Engineer: A phenylalanine on a helix near the target's N-terminus stands out in this site. The target is a DUF7344 domain-containing protein from Halobacteria: MEALDQIFNLLSEERRRYTLYFLEQQDDPAPVDEVAEQVAEWKTDGPPASIPEEKFEQIEVKLLHNDLPKASEAKYINYDSEERMVELTEAPPTFKAIISVAEIIERPDRNP

The starting minibinder, our first incumbent, is: SRLKEEIKEILEEVLEAVENGELTPEESIRFARRLFRLILELAEETDDEEDMRIIRKTFVVIVYLVIRSQGGDVDIEELERLIREILAELQ

The two are predicted to dock like this:
């Protein structure tokens, strides 16, 4: 399986895509709860105050149990489970380029 | 699901816009968005190597479209060649 195939498999889930977009914007490791907050905001079309607490918690649980382990096994992130901190690895330029392209596509600044 | 047929239709629209010199930055990002969603859906449904080749090549087209959407120069001849190659595989 080519490395590109592995990347597309990782990106098939919206929650994982948003996680990677947020982490690319960070210079330092980020707390998982901060990641979950940003992911919840991007998945919601309303203001942040309209986001139910249960949604934040559900996203955080899925990050901790599914997405972060999967991305860490693929070696695209470093996840410190004791401190609950996460960051992108020094991933290949191809991976970073793909994430940048995907972010441009999914985060339109304007509707047509 | 007719995901490959939808990809084919969009690629035909892109090729026509390129050939007519009418591919604007605004159209480019809209095409890229449509194609991106479809290849992610296809990647979720299949492990077939033929489908994965189509996905990988279509992603390169998406990259060209994103570059153009941001005002960048792209090699139009290479873009046309790649689209025709994908369409031949989708026949």

Analyst: Every structure and binding effect we discuss is a computational prediction, not a measurement.

Engineer: Each candidate makes replacements in the incumbent, the best binder so far. Does Phe36 to His make a better or a worse binder?

Analyst: A worse one, by prediction. On the binder's second helix, Phe36 lies against target Arg17, Ala102, Ile105 and Glu106. With histidine, no reliable pose emerges, suggesting that this patch prefers a larger, less polar ring.

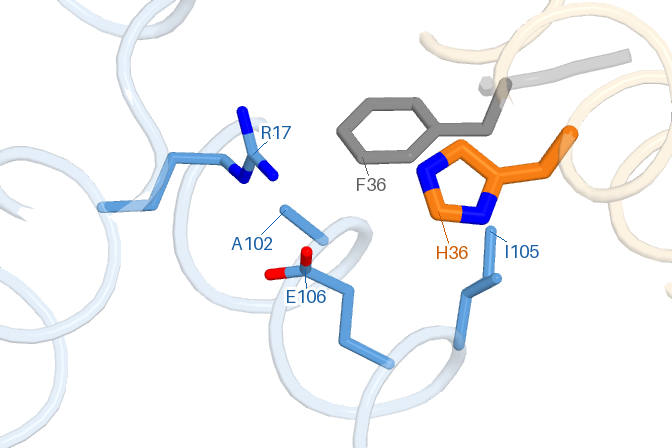
Phe36 to His, with the old side chain gray, the new one orange, and target Arg17, Ala102, Ile105 and Glu106 blue. Each close-up shows one of several predicted models, with close polar atoms joined by dashes; the text goes by what most predictions agree on, which may be fewer bonds.

Engineer: Do Arg56 to Lys and Gln70 to Trp make the binder stickier?

Analyst: No, less sticky in the model. Both are on the third helix, where Arg56 forms salt bridges with target Glu2 and Asp5 and touches Leu4, while Gln70 grazes target Ile104. The candidate has no dependable pose, and neither replacement can be blamed alone.

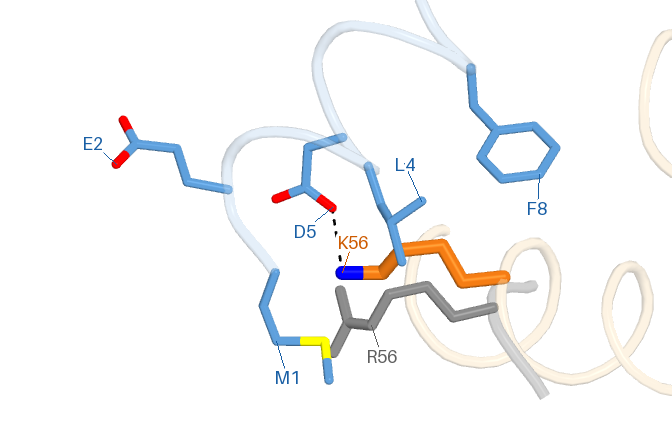
Arg56 to Lys beside target Glu2, Leu4 and Asp5.

Engineer: True or false: with Ile55 to Leu, the binder no longer binds as well as the incumbent.

Analyst: False; predicted binding is about equal. Leucine loses isoleucine's contact with target Phe8, but binder Ile39 now meets that ring, perhaps compensating. Ile55 stays.

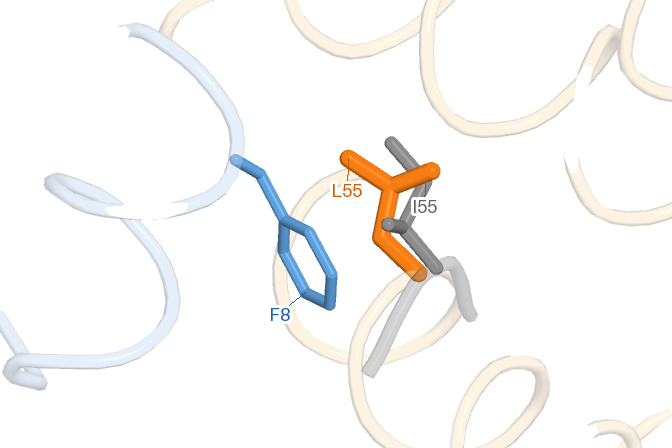
Ile55 to Leu beside target Phe8.

Engineer: Is the binder better or worse with Glu26 to Arg and Gln70 to Arg?

Analyst: Neither; it is predicted to stay comparable, and neither is kept. Position 26 has no lasting target contact either way, and position 70 still only brushes target Ile104, so the new charges probably have little to act on.

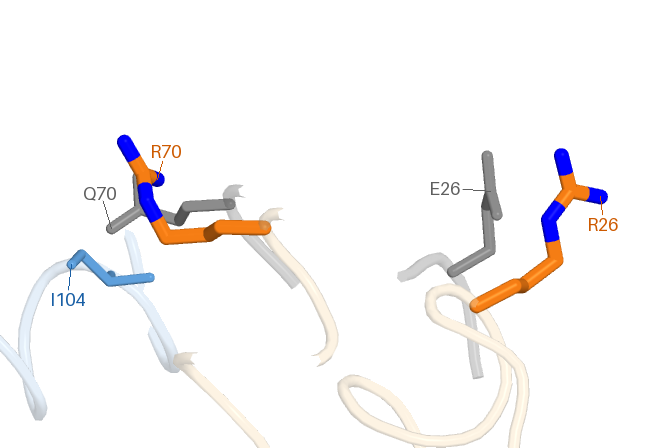
Gln70 to Arg and Glu26 to Arg, with target Ile104.

Engineer: Does Arg33 to Val make it stickier?

Analyst: No, it is computed to be less sticky. Arg33, on the second helix, rests on target Ile105 and hydrogen-bonds to its backbone. Valine's short, branched side chain cannot make that bond and may fit poorly, though its placement is uncertain.

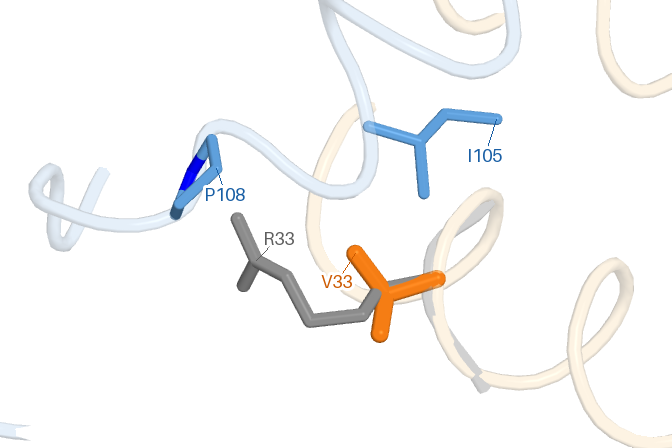
Arg33 to Val near target Ile105 and Pro108.

Engineer: True or false: Phe59 to Leu falls short of the incumbent.

Analyst: True, it is predicted to bind less well. Phe59 reaches from the third helix to target Phe8, Ile98 and Val101. Leucine yields no trustworthy pose, so hydrophobicity without the broad ring seems insufficient.

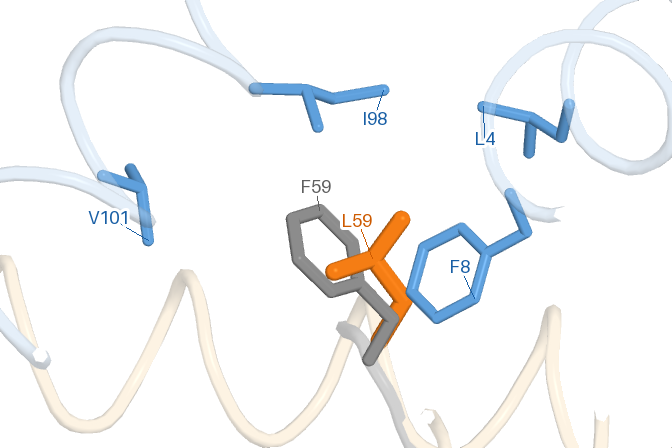
Phe59 to Leu among target Leu4, Phe8, Ile98 and Val101.

Engineer: Does Leu40 to Met give a better or a worse binder?

Analyst: A far better one, by prediction, and it becomes the incumbent. Leu40, on the second helix, touches target Leu11 and Arg17. Methionine keeps both and adds target Ser12. Its longer, unbranched chain plausibly follows this surface more closely while remaining nonpolar.

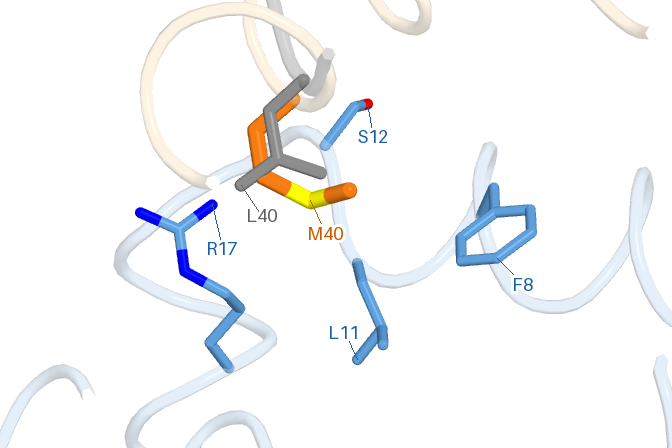
Leu40 to Met beside target Phe8, Leu11, Ser12 and Arg17.

Engineer: With Met40 in place, do Ile55 to Tyr and Gln70 to Ile make it stickier?

Analyst: No, far less sticky in the model, with no settled pose. Tyrosine may be too bulky where Ile55 meets target Phe8, but the replacement at the rim, by target Ile104, could also contribute.

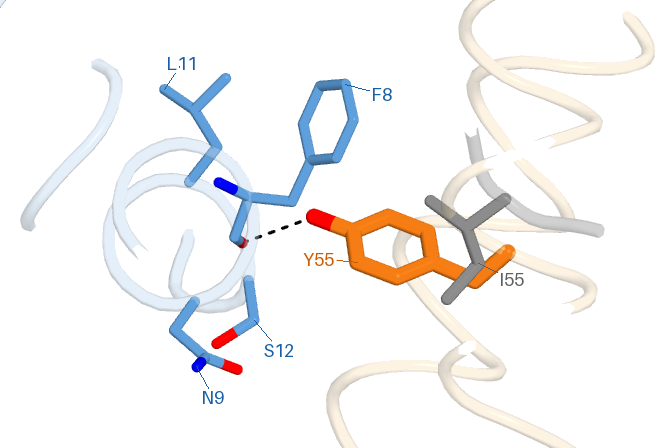
Ile55 to Tyr near target Phe8, Asn9, Leu11 and Ser12.

Engineer: True or false: Phe36 to Val binds less well than the incumbent.

Analyst: True, predicted binding is far weaker, and the pose is unreliable. Valine probably cannot span the patch from target Arg17 to Ile105. Together with the histidine result, this suggests that both size and nonpolar character matter.

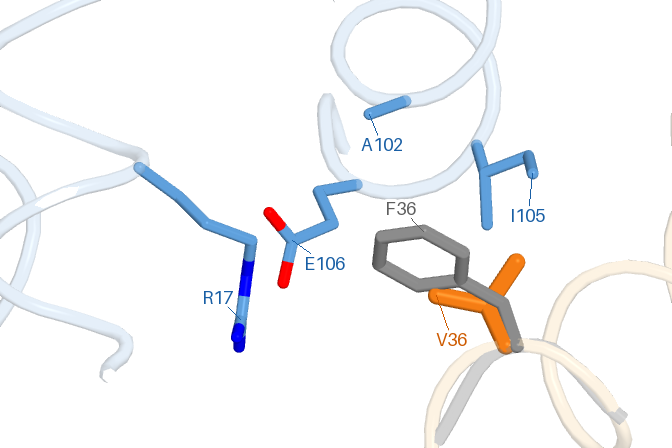
Phe36 to Val, laid onto the incumbent's pose, with target Arg17, Ala102, Ile105 and Glu106.

Engineer: Better or worse with Ala32 to Val and Arg56 to Glu?

Analyst: Far worse, as computed. In the incumbent, Ala32 skims target Ile105, while Arg56 touches target Met1 and Leu4 and pairs with Asp5. Glutamate could repel that aspartate and valine could crowd its neighbor, but there is no firm pose to judge from.

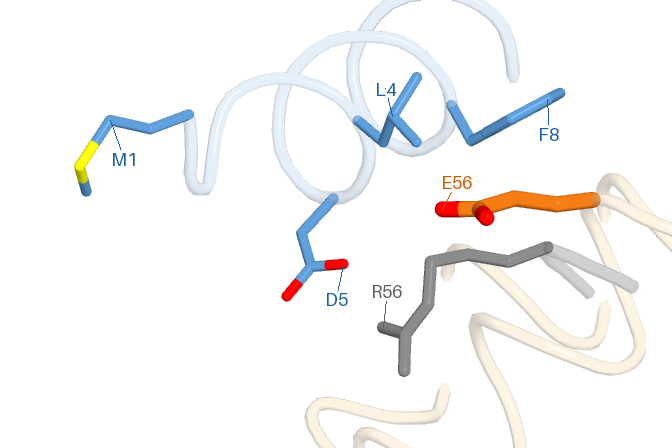
Arg56 to Glu near target Met1, Leu4, Asp5 and Phe8.

Engineer: Does Arg56 to Ser alone make it stickier?

Analyst: No, it is predicted to be less sticky. Serine loses the salt bridge and only grazes target Leu4, Asp5 and Phe8. Binder Met40, Ile62 and Val63 gain contacts with target Phe8, Ile105 and Val101 respectively, apparently too little to replace arginine's reach and charge.

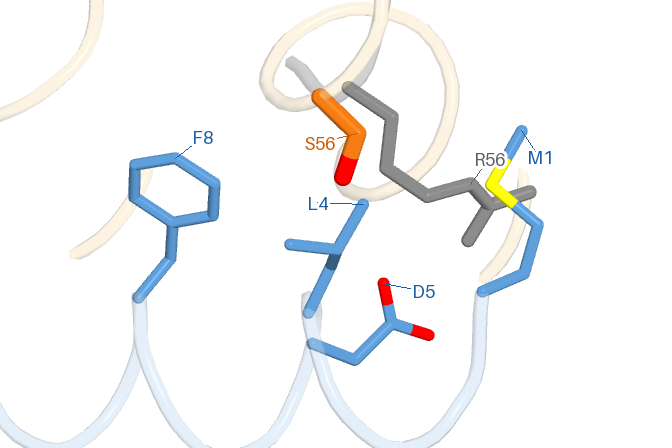
Arg56 to Ser near target Met1, Leu4, Asp5 and Phe8.

Engineer: True or false: Ala43 to Pro with Arg56 to Glu no longer matches the incumbent.

Analyst: True, modelled binding is far weaker. Proline loses Ala43's contact with target Phe8 and may distort the second helix. Glu56 still touches target Leu4 but puts a negative charge beside Asp5, arginine's former partner. Either replacement could be responsible.

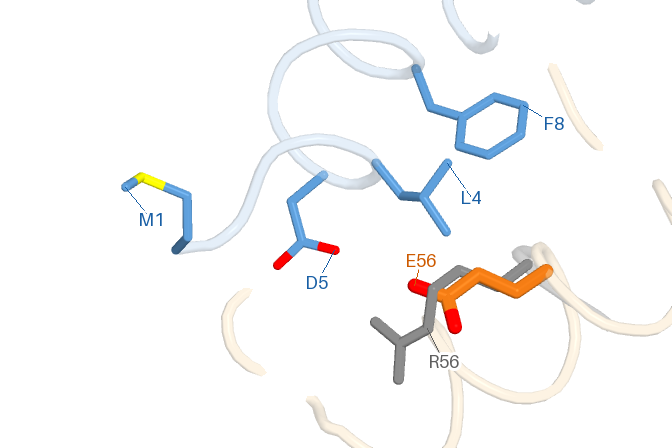
Arg56 to Glu beside target Met1, Leu4, Asp5 and Phe8.

Engineer: Is Val66 to Thr better or worse?

Analyst: Neither; the prediction is comparable, and Val66 stays. From the third helix, valine touches target Ile104 and Ile105, whereas threonine touches target Val101 and Ile104. Their similar shapes may explain the tolerance.

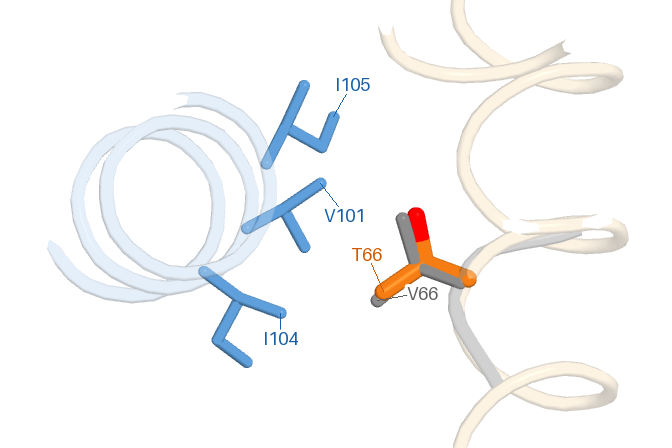
Val66 to Thr beside target Val101, Ile104 and Ile105.

Engineer: Do Arg33 to Ile and Ala43 to His make it stickier?

Analyst: No, far less sticky by prediction, with no convincing pose. Arg33 lies on target Ile105 and Ala43 on target Phe8. Isoleucine may share valine's difficulty at position 33, and histidine may crowd the target's ring, but the effects cannot be separated.

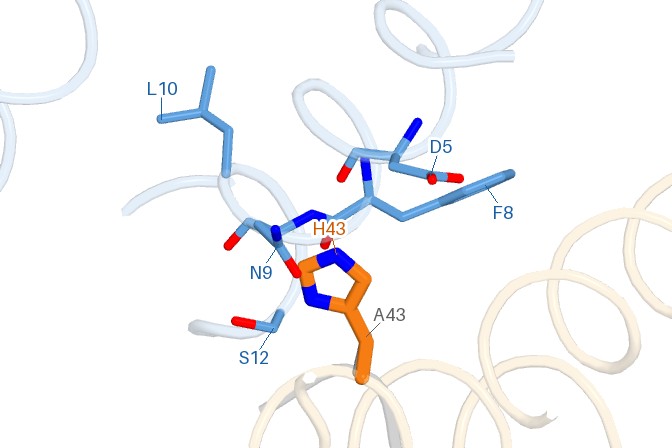
Ala43 to His, laid onto the incumbent's pose, near target Asp5, Phe8, Asn9 and Ser12.

Engineer: True or false: Phe59 to Ala binds less well than the incumbent.

Analyst: True, computed binding is far weaker, and no clear pose emerges. A lone methyl group presumably leaves a gap where the ring meets target Phe8, Ile98 and Val101. As with leucine, a smaller nonpolar side chain seems a poor substitute.

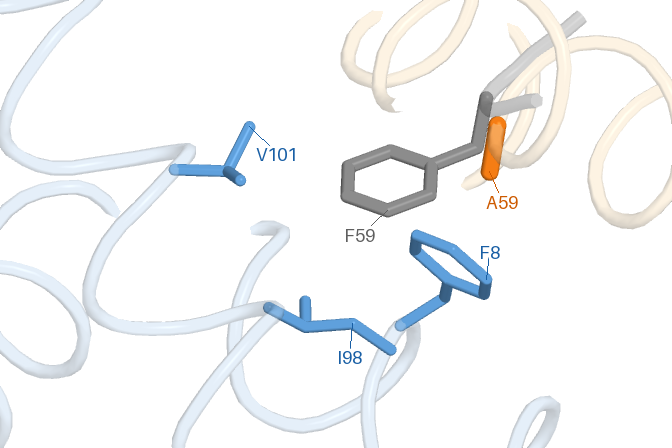
Phe59 to Ala near target Phe8, Ile98 and Val101.

Engineer: Does Ala43 to Glu make a better or a worse binder?

Analyst: It is expected to make a worse one. Glutamate keeps the contact with target Phe8 and adds a hydrogen bond to target Asn9, so the contacts do not explain the loss. Partly burying a charge may cost more than the bond returns.

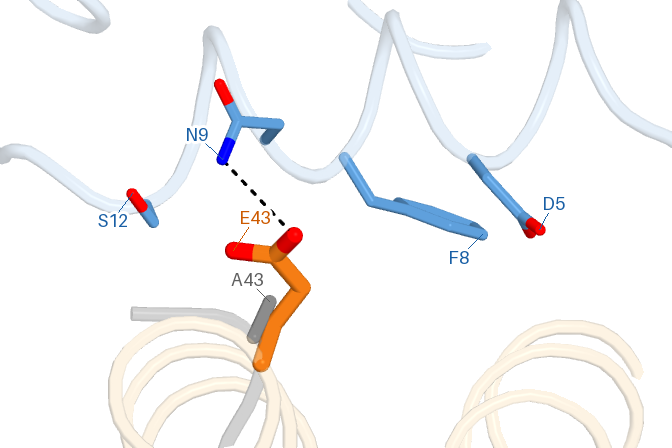
Ala43 to Glu near target Asp5, Phe8, Asn9 and Ser12.

Engineer: Does Glu49 to Tyr make it stickier?

Analyst: No, about equally sticky in the model, so Glu49 stays on the third helix. Tyrosine removes a negative charge near target Asp5 but finds no lasting contact. That repulsion seems to matter little.

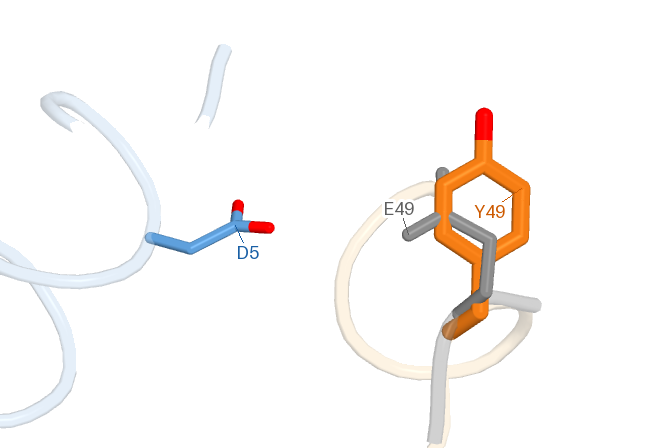
Glu49 to Tyr near target Asp5.

Engineer: True or false: with Lys4 to Thr and Arg33 to Asn, the binder falls short of the incumbent.

Analyst: False; it is predicted to bind better, and both replacements carry forward. Binder position 4, on the first helix, has no consistent target contact before or after. Asn33 keeps the contact with target Ile105 and restores the backbone hydrogen bond that arginine makes in the starting design but lacks alongside Met40. That may explain the gain, though neither replacement is isolated.

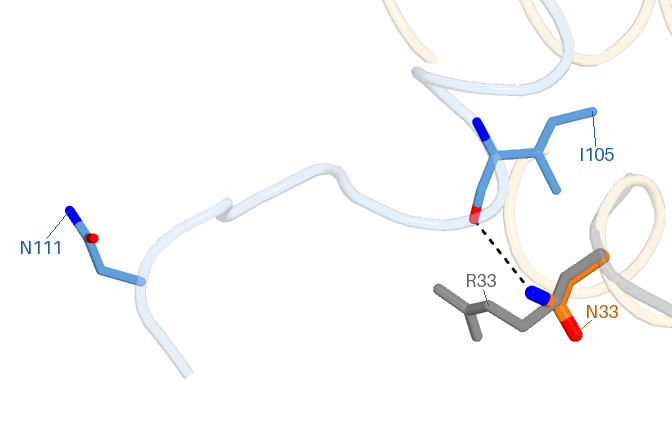
Arg33 to Asn near target Ile105 and Asn111.

Engineer: Is the binder better or worse with Ile29 to Met?

Analyst: Better, as modelled, and it becomes the incumbent. On the second helix, Ile29 just brushes target Ile105, while methionine brushes both Ile104 and Ile105. Its extra reach may help, but such light contacts do not fully explain the improvement.

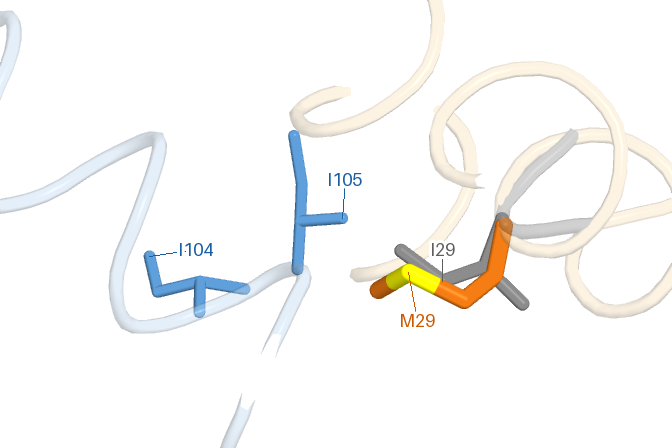
Ile29 to Met beside target Ile104 and Ile105.

Engineer: Which design is best overall?

Analyst: The one combining Lys4 to Thr, Ile29 to Met, Arg33 to Asn and Leu40 to Met. It is predicted to bind far better than the start, with a confidently modelled interface: SRLTEEIKEILEEVLEAVENGELTPEESMRFANRLFRLIMELAEETDDEEDMRIIRKTFVVIVYLVIRSQGGDVDIEELERLIREILAELQ

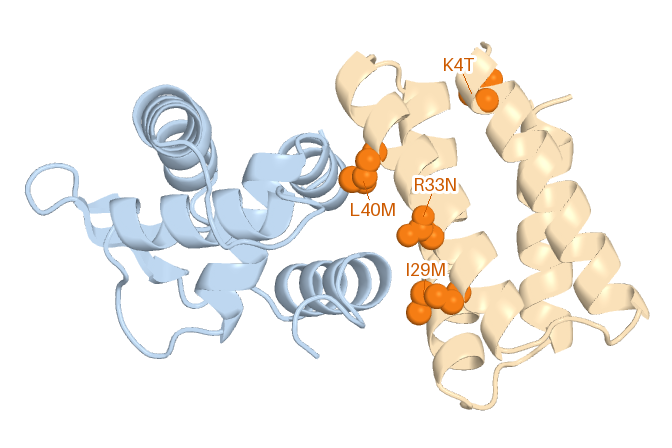
The final complex, with the target pale blue, the binder pale orange, and the side chains that differ from the start as orange spheres.

Engineer: What does this target want from a binder?

Analyst: The predictions favor a nonpolar core on the binder's second and third helices. Phe36 covers the patch between target Arg17 and Ile105, Phe59 meets target Phe8, Ile98 and Val101, and a flexible Met40 lies along target Leu11 and Arg17. Beside target Phe8, they favor a small Ala43 and isoleucine or leucine at 55.

Around that core, they favor Arg56 facing target Glu2 and Asp5, and methionine at 29. Asparagine appears to suit 33, although it comes paired with Thr4 and its hydrogen bond is absent from the final model. Positions 26, 49, 66 and 70 tolerate some change.

They disfavor smaller side chains at 36 or 59, valine at 33, glutamate at 43, and giving up arginine at 56.